# Mutational analysis of a minibinder against a DUF1902 domain-containing protein

The target was a DUF1902 domain-containing protein from Hyphomicrobiales.

Target sequence: MVIPGGHIAPMPFTVTVCHDEEEGVWFVHSSDLPGLNVEATTLDALIEVITDVVPDLVATNIPDRNGLGPMISVCVQHVVNTPRADAA

Starting minibinder sequence: SSEKSRRRKRRLRRQLNETLSEAKEVRKNPKVNKEEIDEIIEELEEMREDLDESDSSPAPEVFERLTRLYIKVMRLVREAAAQ

The predicted pose of the binder on its target:
């Protein structure tokens, strides 16, 4: 719903997640929220953890918020290894 | 590679040390429940000892456990401020 007067709601918090193929985990690469350093074995599980903890993290780091849960934007950065051309 | 495992362990240790430091500072607040904050500090110190003694790559669940302990510390601060 757009607020009359064209006012844009506050920007969501951004959390960037990546996959560590060698360790088999998805992890928080960067976050607007201090203290958000979680991992999970699947992307869906990681998003569940983030969704579960972010309201509490916002409440602790941004006091006096009137109880509304934050909006977050989860950016997926998935780095894949490509086959190396012959080094010779 | 072993470098990624060492990086994950270093990241976990840094957050653990930061959370411990914050918890100990919070303990100085006279309105904070001392029993609750001391339980959290004890758990954090146990986690640090386990991390230091293990050569294994940390399980993902340890990162979540640590984040939830940080949240508990900050909740105690918020509750004390509301008194």
């Amino acid at each position: 719903m757009v607020i009359p007067g064209g006012h844009i709601a506050p920007m969501p918090f951004t959390v960037t997640v990546c996959h560590d193929e060698e360790e088999g985990v998805w992890f928080v690469h960067s976050s607007d929220l201090p203290g958000l350093n979680v991992e999970a074995t699947t992307l869906d599980a990681l998003i569940e953890v983030i969704t579960d903890v972010v309201p509490d993290l916002v409440a602790t780091n941004i006091p006096d918020r009137n109880g509304l849960g934050p909006m977050i934007s989860v950016c997926v950065q998935h780095v894949v290894n490509t086959p190396r051309a012959d080094a010779a | 590679s072993s470098e990624k495992s060492r990086r994950r362990k270093r990241r976990l240790r840094r957050q653990l040390n930061e959370t411990l430091s914050e918890a100990k500072e919070v303990r100085k607040n006279p309105k904070v429940n001392k029993e609750e904050i001391d339980e959290i500090i004890e758990e954090l110190e146990e986690m640090r000892e386990d991390l230091d003694e293990s050569d294994s790559s940390p399980a993902p669940e340890v990162f979540e456990r640590l984040t939830r302990l940080y949240i508990k510390v900050m909740r105690l601060v918020r509750e004390a401020a509301a008194q």

All structures and binding effects described here were computed, and only experiments could confirm them.

## 1. Pro60→Gly

Pro60→Gly, in the binder's third helix, ranked far lower than the starting design, which remained the template, the best design so far. The proline had rested against target Glu39; with glycine, no reliable complex was predicted. Removing the ring probably cost both packing surface and backbone rigidity.

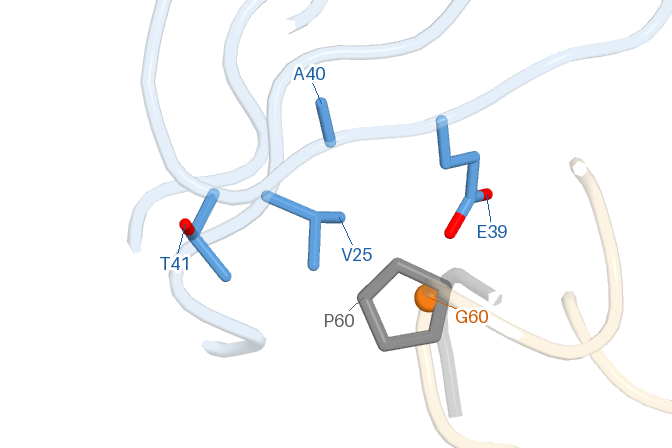
Pro60→Gly beside target Val25, Glu39, Ala40 and Thr41, with the old side chain in gray, the new one in orange and target residues in blue. Each close-up shows one of several predicted models, with close polar atoms joined by dashes; the description keeps to bonds found in a majority of the models.

## 2. Ser1→His

Ser1→His ranked level with the template and was not kept. The backbone of the binder's N-terminal serine had hydrogen-bonded to target Glu22, whereas histidine made no lasting contact. That bond apparently mattered little, as is common at a flexible chain end.

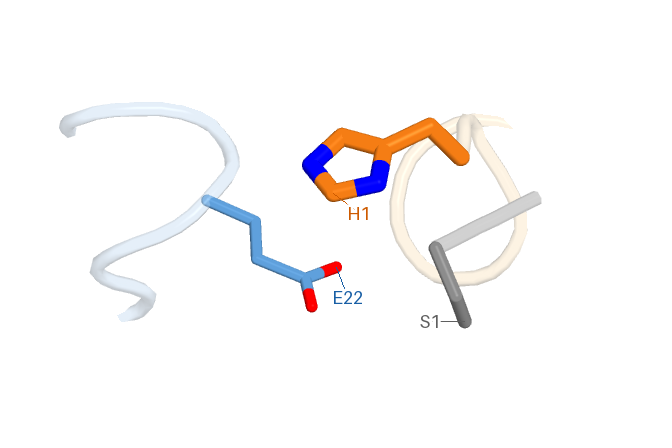
Ser1→His near target Glu22.

## 3. Ser1→Ala + Arg8→Gln + Phe63→Tyr

Ser1→Ala + Arg8→Gln + Phe63→Tyr was predicted to impair binding severely and was discarded. No dependable pose emerged. In the template, binder Arg8 in the first helix had formed salt bridges with target Glu23 and Glu39, which neutral glutamine cannot do. Binder Phe63 had lain against target Asn37, Val38 and Glu39, where an added hydroxyl might not fit. Either change could have been responsible.

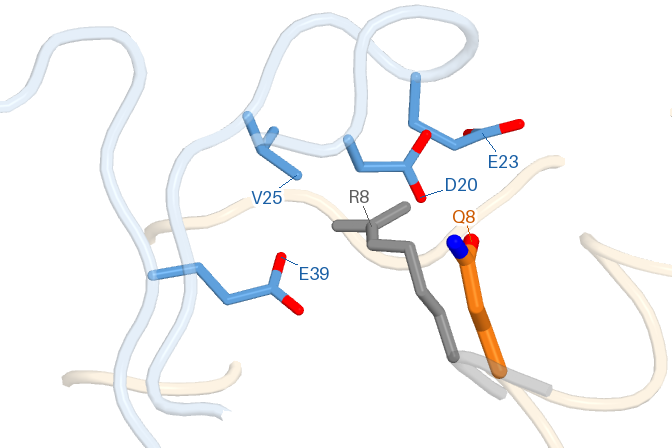
Arg8→Gln, overlaid on the earlier design's pose, with target Asp20, Glu23, Val25 and Glu39.

## 4. Thr67→Gln

Thr67→Gln ranked higher and became the new template. Like threonine, the glutamine in the third helix hydrogen-bonded to the backbone of target Gly35 and Asn37 and touched Val38, but it also reached Val53. Its greater length seemed to add packing while still satisfying the target's backbone.

Elsewhere, binder Arg78 gained a hydrogen bond to the backbone of target Ala59. The variant prevailed even though like charges drew close: binder Glu64 to target Asp52, and binder Arg78 to target Arg65.

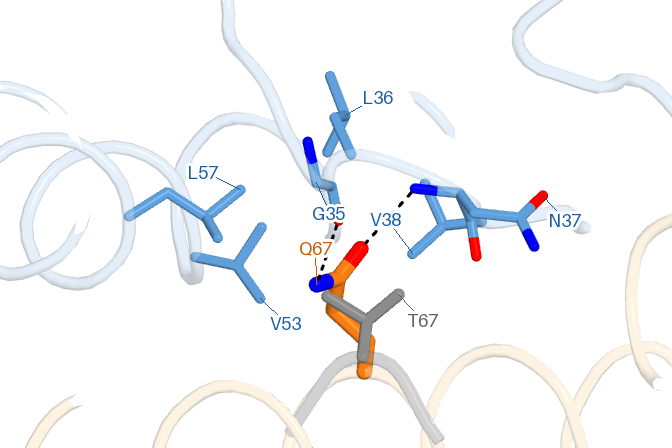
Thr67→Gln among target Gly35, Leu36, Asn37, Val38, Val53 and Leu57.

## 5. Ser1→Gly + Arg11→His + Arg68→Gln

Ser1→Gly + Arg11→His + Arg68→Gln fell far down the ranking and was dropped. Binder Arg11 had leaned on target Phe27, hydrogen-bonded to the Asn37 backbone and paired with Glu39, while binder Arg68 had paired with target Asp52. Neither replacement held a stable contact, and position 1 stayed marginal. Binder Arg7 gained packing on target Phe27, but binder Glu64 left target Val49. Removing positive charge opposite an acidic surface was a plausible cause, though the mutations' effects could not be separated.

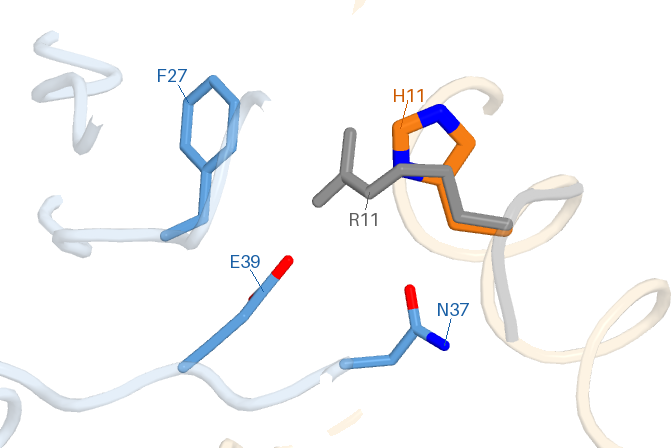
Arg11→His beside target Phe27, Asn37 and Glu39.

## 6. Ser5→Asn + Arg11→Phe + Gln67→Ser

A large loss of binding was predicted for Ser5→Asn + Arg11→Phe + Gln67→Ser, so the template stood. The variant could not be placed on the target with any certainty. Binder Ser5 had only grazed target Glu23, making the other mutations likelier causes. Phenylalanine could not reproduce the salt bridge from Arg11 to target Glu39, and serine was probably too short to reach target Val53.

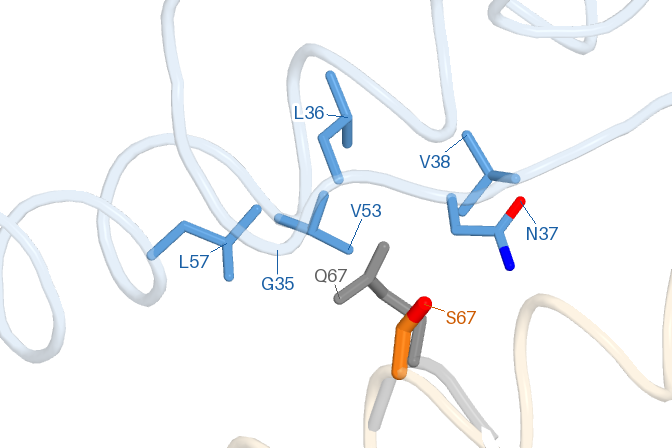
Gln67→Ser, superimposed on the earlier design's pose, with target Gly35, Asn37, Val38 and Val53.

## 7. Ser5→Lys + Ser57→Tyr + Arg75→Phe

Ser5→Lys + Ser57→Tyr + Arg75→Phe was predicted to improve binding, and all three mutations entered the template. Binder Lys5 turned a glancing contact into salt bridges with target Glu22 and Glu23. In the loop before the third helix, Ser57 had hydrogen-bonded to target Glu23; tyrosine instead lay against Glu23 and Glu39 and hydrogen-bonded to the latter. Binder position 75 traded a salt bridge with target Asp56 for packing on Thr60.

Binder Arg8 also shifted from target Glu23 and Val25 to Asp20 and Phe27, forming a salt bridge with Asp20. Fuller engagement of the target's acidic patch may explain the gain, but no single mutation could be credited.

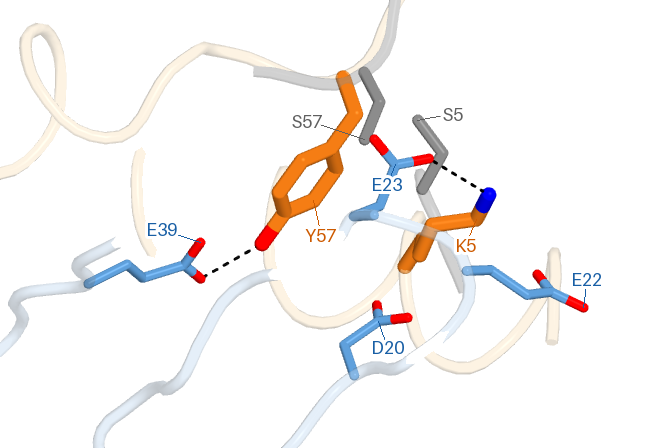
Ser5→Lys + Ser57→Tyr with target Asp20, Glu22, Glu23 and Glu39, the old binder overlaid on the new pose.

## 8. Phe63→Leu

Phe63→Leu ranked far below the template and was rejected. Phenylalanine had spanned target Asn37, Val38 and Glu39, but leucine touched only Glu39. Binder Lys5 also lost its salt bridge to target Glu22, and binder Gln67 its contact with target Leu36, although binder Lys4 gained contacts with target His19 and Asp20. Hydrophobicity alone was apparently insufficient: this stretch of the target seemed to need a broad, flat ring.

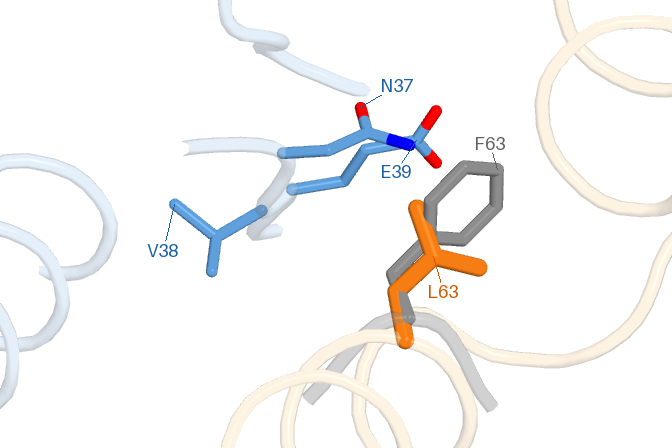
Phe63→Leu against target Asn37, Val38 and Glu39.

## 9. Ser1→Lys + Pro60→Tyr + Tyr70→Thr

Ser1→Lys + Pro60→Tyr + Tyr70→Thr also ranked far lower and was set aside. No credible binding pose remained. Binder Pro60 had nestled among target Val25, Glu39 and Ala40, where tyrosine may have been too bulky. Binder Tyr70 had covered target Gly35 and Leu57 and hydrogen-bonded to Asn61, a span threonine could hardly match. Both were more plausible causes than the change at the barely engaged N-terminus.

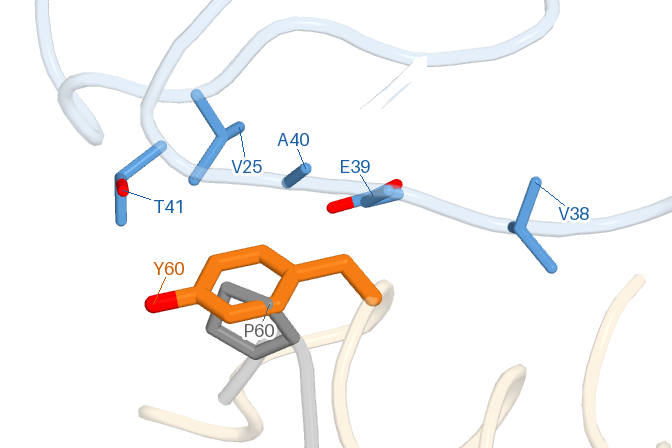
Pro60→Tyr, placed on the earlier design's pose, with target Val25, Glu39, Ala40 and Thr41.

## 10. Arg11→Lys + Tyr70→Phe + Arg78→Leu

Arg11→Lys + Tyr70→Phe + Arg78→Leu left predicted binding essentially unchanged, and the template was retained. Binder Lys11 merely touched target Asn37, giving up arginine's hydrogen bonds to that residue and to the Val28 and His29 backbone. Binder Phe70 still covered target Gly35 and Leu57, without bonding to Asn61. Binder Leu78 touched target Thr60 but lacked arginine's bonds to the Ala59 and Thr60 backbone, and binder Ile71 lost contact with target Val53. These hydrogen bonds appeared dispensable, perhaps because the charge at 11 and the ring at 70 survived.

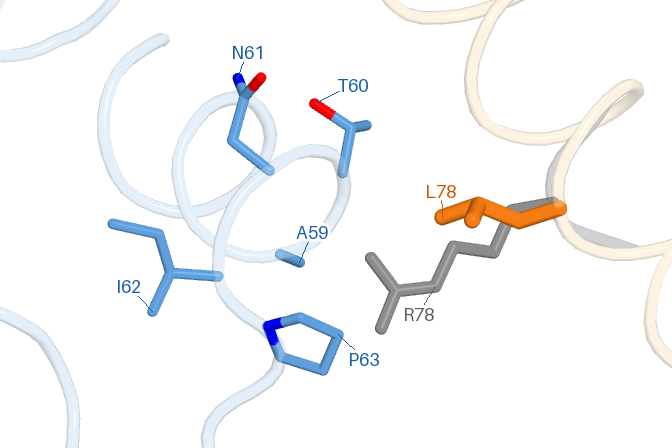
Arg78→Leu near target Ala59, Thr60, Asn61, Ile62 and Pro63.

## 11. Leu12→Ser + Phe63→Glu + Arg78→His

With Leu12→Ser + Phe63→Glu + Arg78→His, the ranking dropped steeply, and none of the mutations was kept. The prediction yielded no trustworthy complex. Binder Leu12 had only brushed target Asn37, and Arg78 had been replaceable in variant 10. Suspicion therefore fell on Phe63→Glu, which removed the ring and put a negative charge by target Glu39, although it was not tested alone.

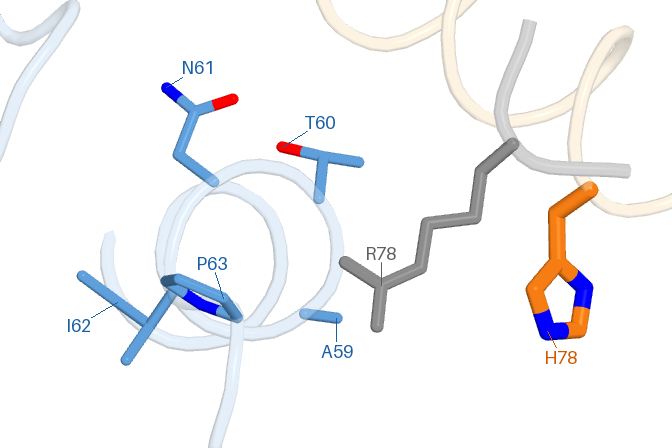
Arg78→His, overlaid on the earlier design's pose, with target Ala59, Thr60, Asn61 and Pro63.

## 12. Tyr70→Glu

Tyr70→Glu was predicted to impair binding greatly and was not adopted. The binder no longer took up a well-defined pose. Glutamate replaced the ring over target Gly35 and Leu57 with a carboxylate, which is costly to bury against a nonpolar surface. Since phenylalanine had been tolerated, the lost hydrogen bond to target Asn61 was unlikely to be the main cause.

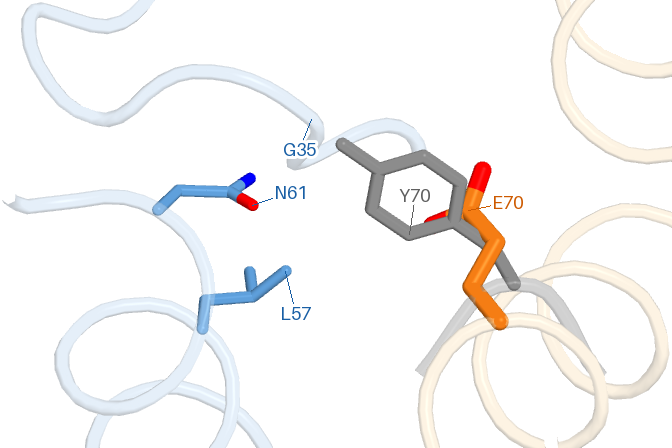
Tyr70→Glu, superimposed on the earlier design's pose, with target Gly35, Leu57 and Asn61.

## 13. Phe63→Thr + Gln67→Glu + Ile71→Tyr

The template ranked far above Phe63→Thr + Gln67→Glu + Ile71→Tyr and stayed in place. These mutations on one face of the third helix left the pose unresolved. Threonine removed the ring at binder position 63, and glutamate at 67 could not donate hydrogen bonds to the target's backbone as glutamine can. Tyrosine may have crowded the space that binder Ile71 had filled against target Val53, Asp56 and Leu57. Any of these could have contributed.

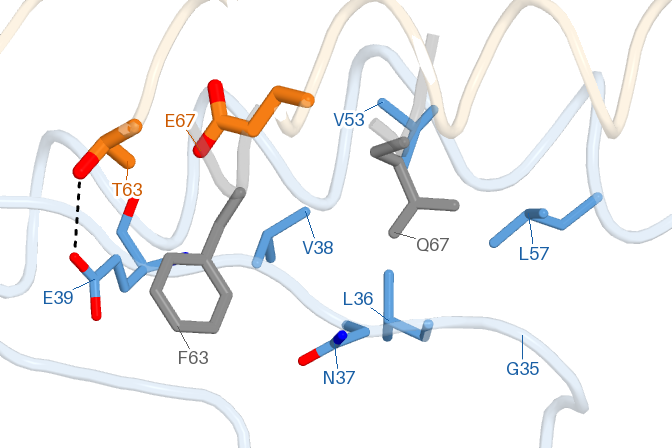
Gln67→Glu + Phe63→Thr with target Gly35, Asn37, Val38, Glu39 and Val53.

## 14. Gln67→Thr

The reversion Gln67→Thr ranked lower, so glutamine was retained. Threonine kept the hydrogen bond to the backbone of target Gly35 and touched Val53, but lost the bond to Asn37 and the packing on Leu36 and Val38. Binder Lys5, Tyr57 and Ile71 each shed some contact as well, while Ser1 regained its bond to target Glu22. Together with variant 4, this suggested that the longer amide engaged the site more completely.

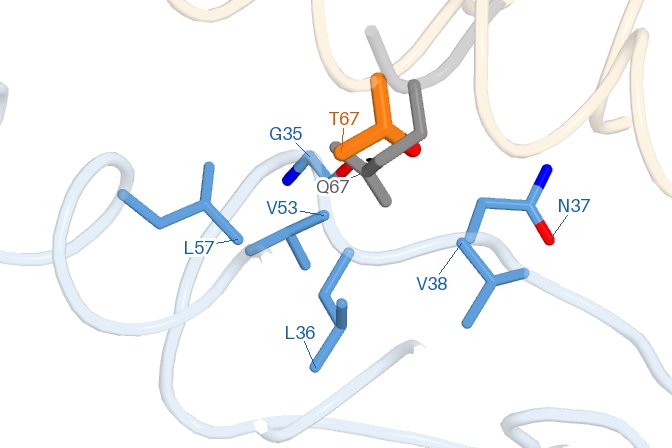
Gln67→Thr among target Gly35, Leu36, Asn37, Val38, Val53 and Leu57.

## 15. Tyr70→Ala

Predicted binding was badly impaired by Tyr70→Ala, which was discarded. No convincing pose was found. A methyl group could not cover target Gly35 and Leu57 as the ring had. Because alanine is uncharged and favors helices, the result pointed to lost packing, suggesting that charge had not been the only problem with glutamate.

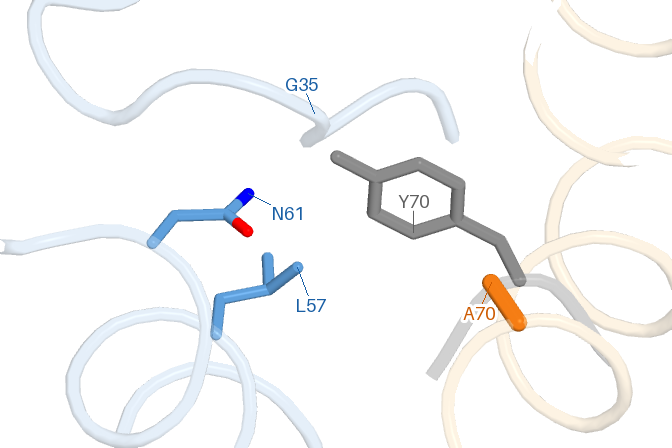
Tyr70→Ala, placed on the earlier design's pose, with target Gly35, Leu57 and Asn61.

## 16. Arg78→Leu

On its own, Arg78→Leu ranked about the same as the template and was not carried forward. Arginine, near the binder's C-terminus, had rested on target Thr60 and hydrogen-bonded to the Ala59 and Thr60 backbone; leucine scarcely reached either. As in variant 10, these peripheral contacts seemed to contribute little overall.

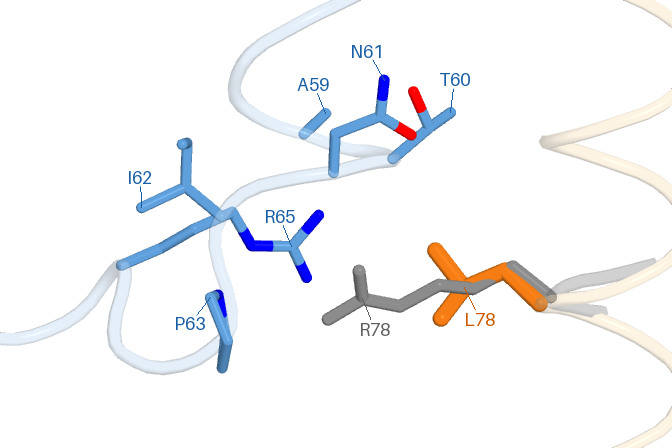
Arg78→Leu near target Ala59, Thr60, Pro63 and Arg65.

## 17. Phe63→His

Phe63→His ranked much lower, leaving the template unchanged. Histidine touched and hydrogen-bonded to target Glu39 but lost Asn37 and Val38, and binder Gln67 again parted from target Leu36. The smaller, more polar ring thus gave up the same packing as leucine had, and its new hydrogen bond evidently did not compensate.

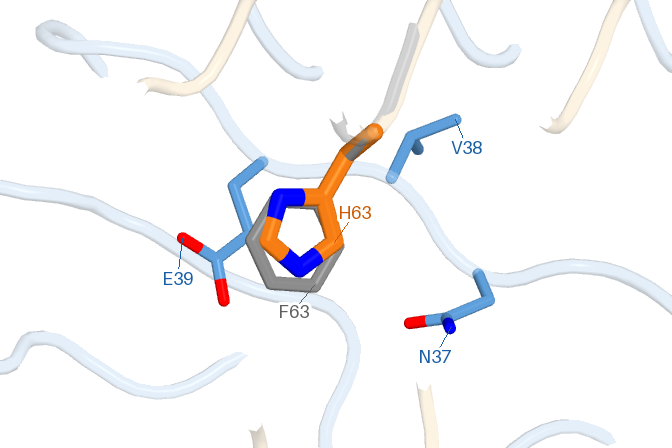
Phe63→His against target Asn37, Val38 and Glu39.

## 18. Gln15→Glu + Pro60→Leu + Gln67→Arg

A severe impairment of binding was predicted for Gln15→Glu + Pro60→Leu + Gln67→Arg, and the variant was dropped. Its position on the target was uncertain. Binder Gln15 had hydrogen-bonded to the backbone of target Gly35, a role that glutamate might not fill. Leucine replaced the compact proline, and arginine brought bulk and charge toward target Val38 and Val53. The share of each mutation remained unknown.

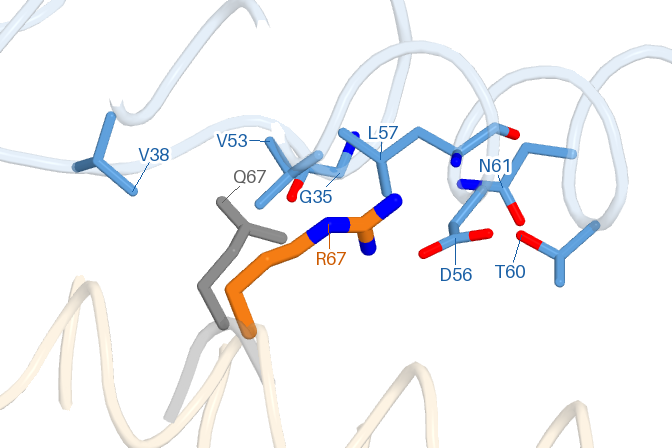
Gln67→Arg, overlaid on the earlier design's pose, with target Gly35, Val38, Val53, Asp56 and Leu57.

## 19. Arg8→Tyr + Gln67→Leu + Arg68→Met

Arg8→Tyr + Gln67→Leu + Arg68→Met ranked far beneath the template and was not kept. No reliable complex formed in the prediction. The new side chains could not supply the salt bridges from binder Arg8 to target Asp20 and Glu39, or from binder Arg68 to target Asp52. Nor could Leu67 reproduce glutamine's bonds to the target's backbone. Added hydrophobic surface apparently could not replace these polar interactions collectively.

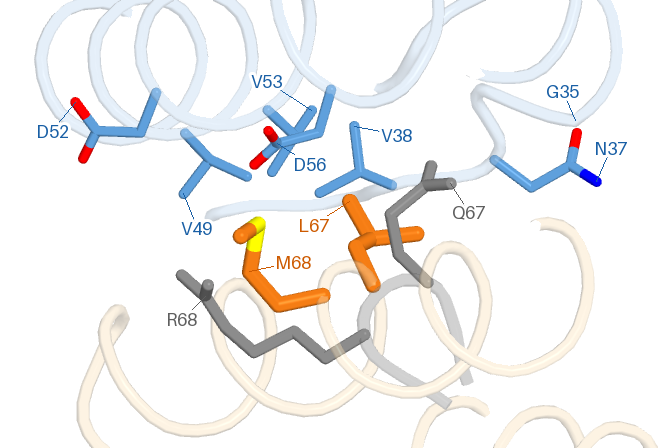
Gln67→Leu + Arg68→Met with target Gly35, Asn37, Val38, Val49, Asp52 and Val53.

## The final design and what the predictions favored

The best design was variant 7, carrying Ser5→Lys + Ser57→Tyr + Thr67→Gln + Arg75→Phe relative to the start. It ranked far higher than the starting design, and its interface was predicted with confidence.

Final sequence: SSEKKRRRKRRLRRQLNETLSEAKEVRKNPKVNKEEIDEIIEELEEMREDLDESDSYPAPEVFERLQRLYIKVMFLVREAAAQ

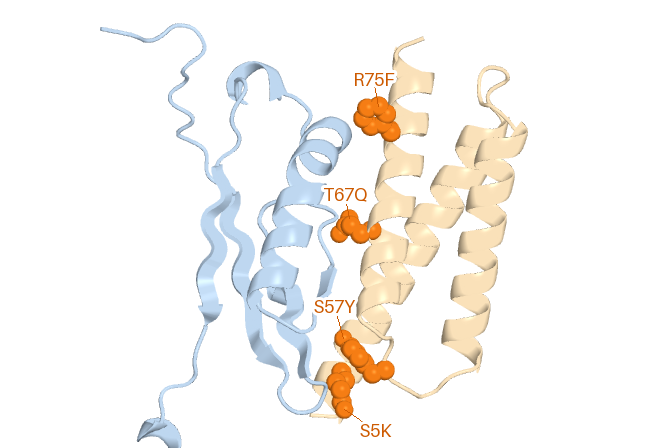
The final complex, with the target in pale blue, the binder in pale orange and the side chains that differ from the start as orange spheres.

The clearest preferences lay along the binder's third helix. The predictions favored proline at 60 against target Val25, Glu39 and Ala40, and phenylalanine at 63 across target Asn37 to Glu39. At 67 they favored glutamine, which combined bonds to the target's Gly35 and Asn37 backbone with packing on Val38 and Val53. Position 70 called for an aromatic ring over target Gly35 and Leu57, with the hydroxyl apparently optional.

Evidence from combined mutations was less direct. It favored positive side chains at binder positions 5 and 8 opposite the target's Asp20, Glu22, Glu23 and Glu39, a positive residue at 11, and Arg68 opposite target Asp52. Binder Tyr57 and Phe75 belonged to a beneficial combination, while Gln15 and Ile71 made contacts whose individual value was untested. Positions 1 and 78 tolerated substitution without gain.

The predictions argued against glycine at binder position 60, smaller or more polar residues at 63, shortening the side chain at 67 and removing the ring at 70. They also disfavored combinations that stripped arginines from the binder's face opposite the target's acidic residues at positions 8, 11 or 68 without preserving the positive charge.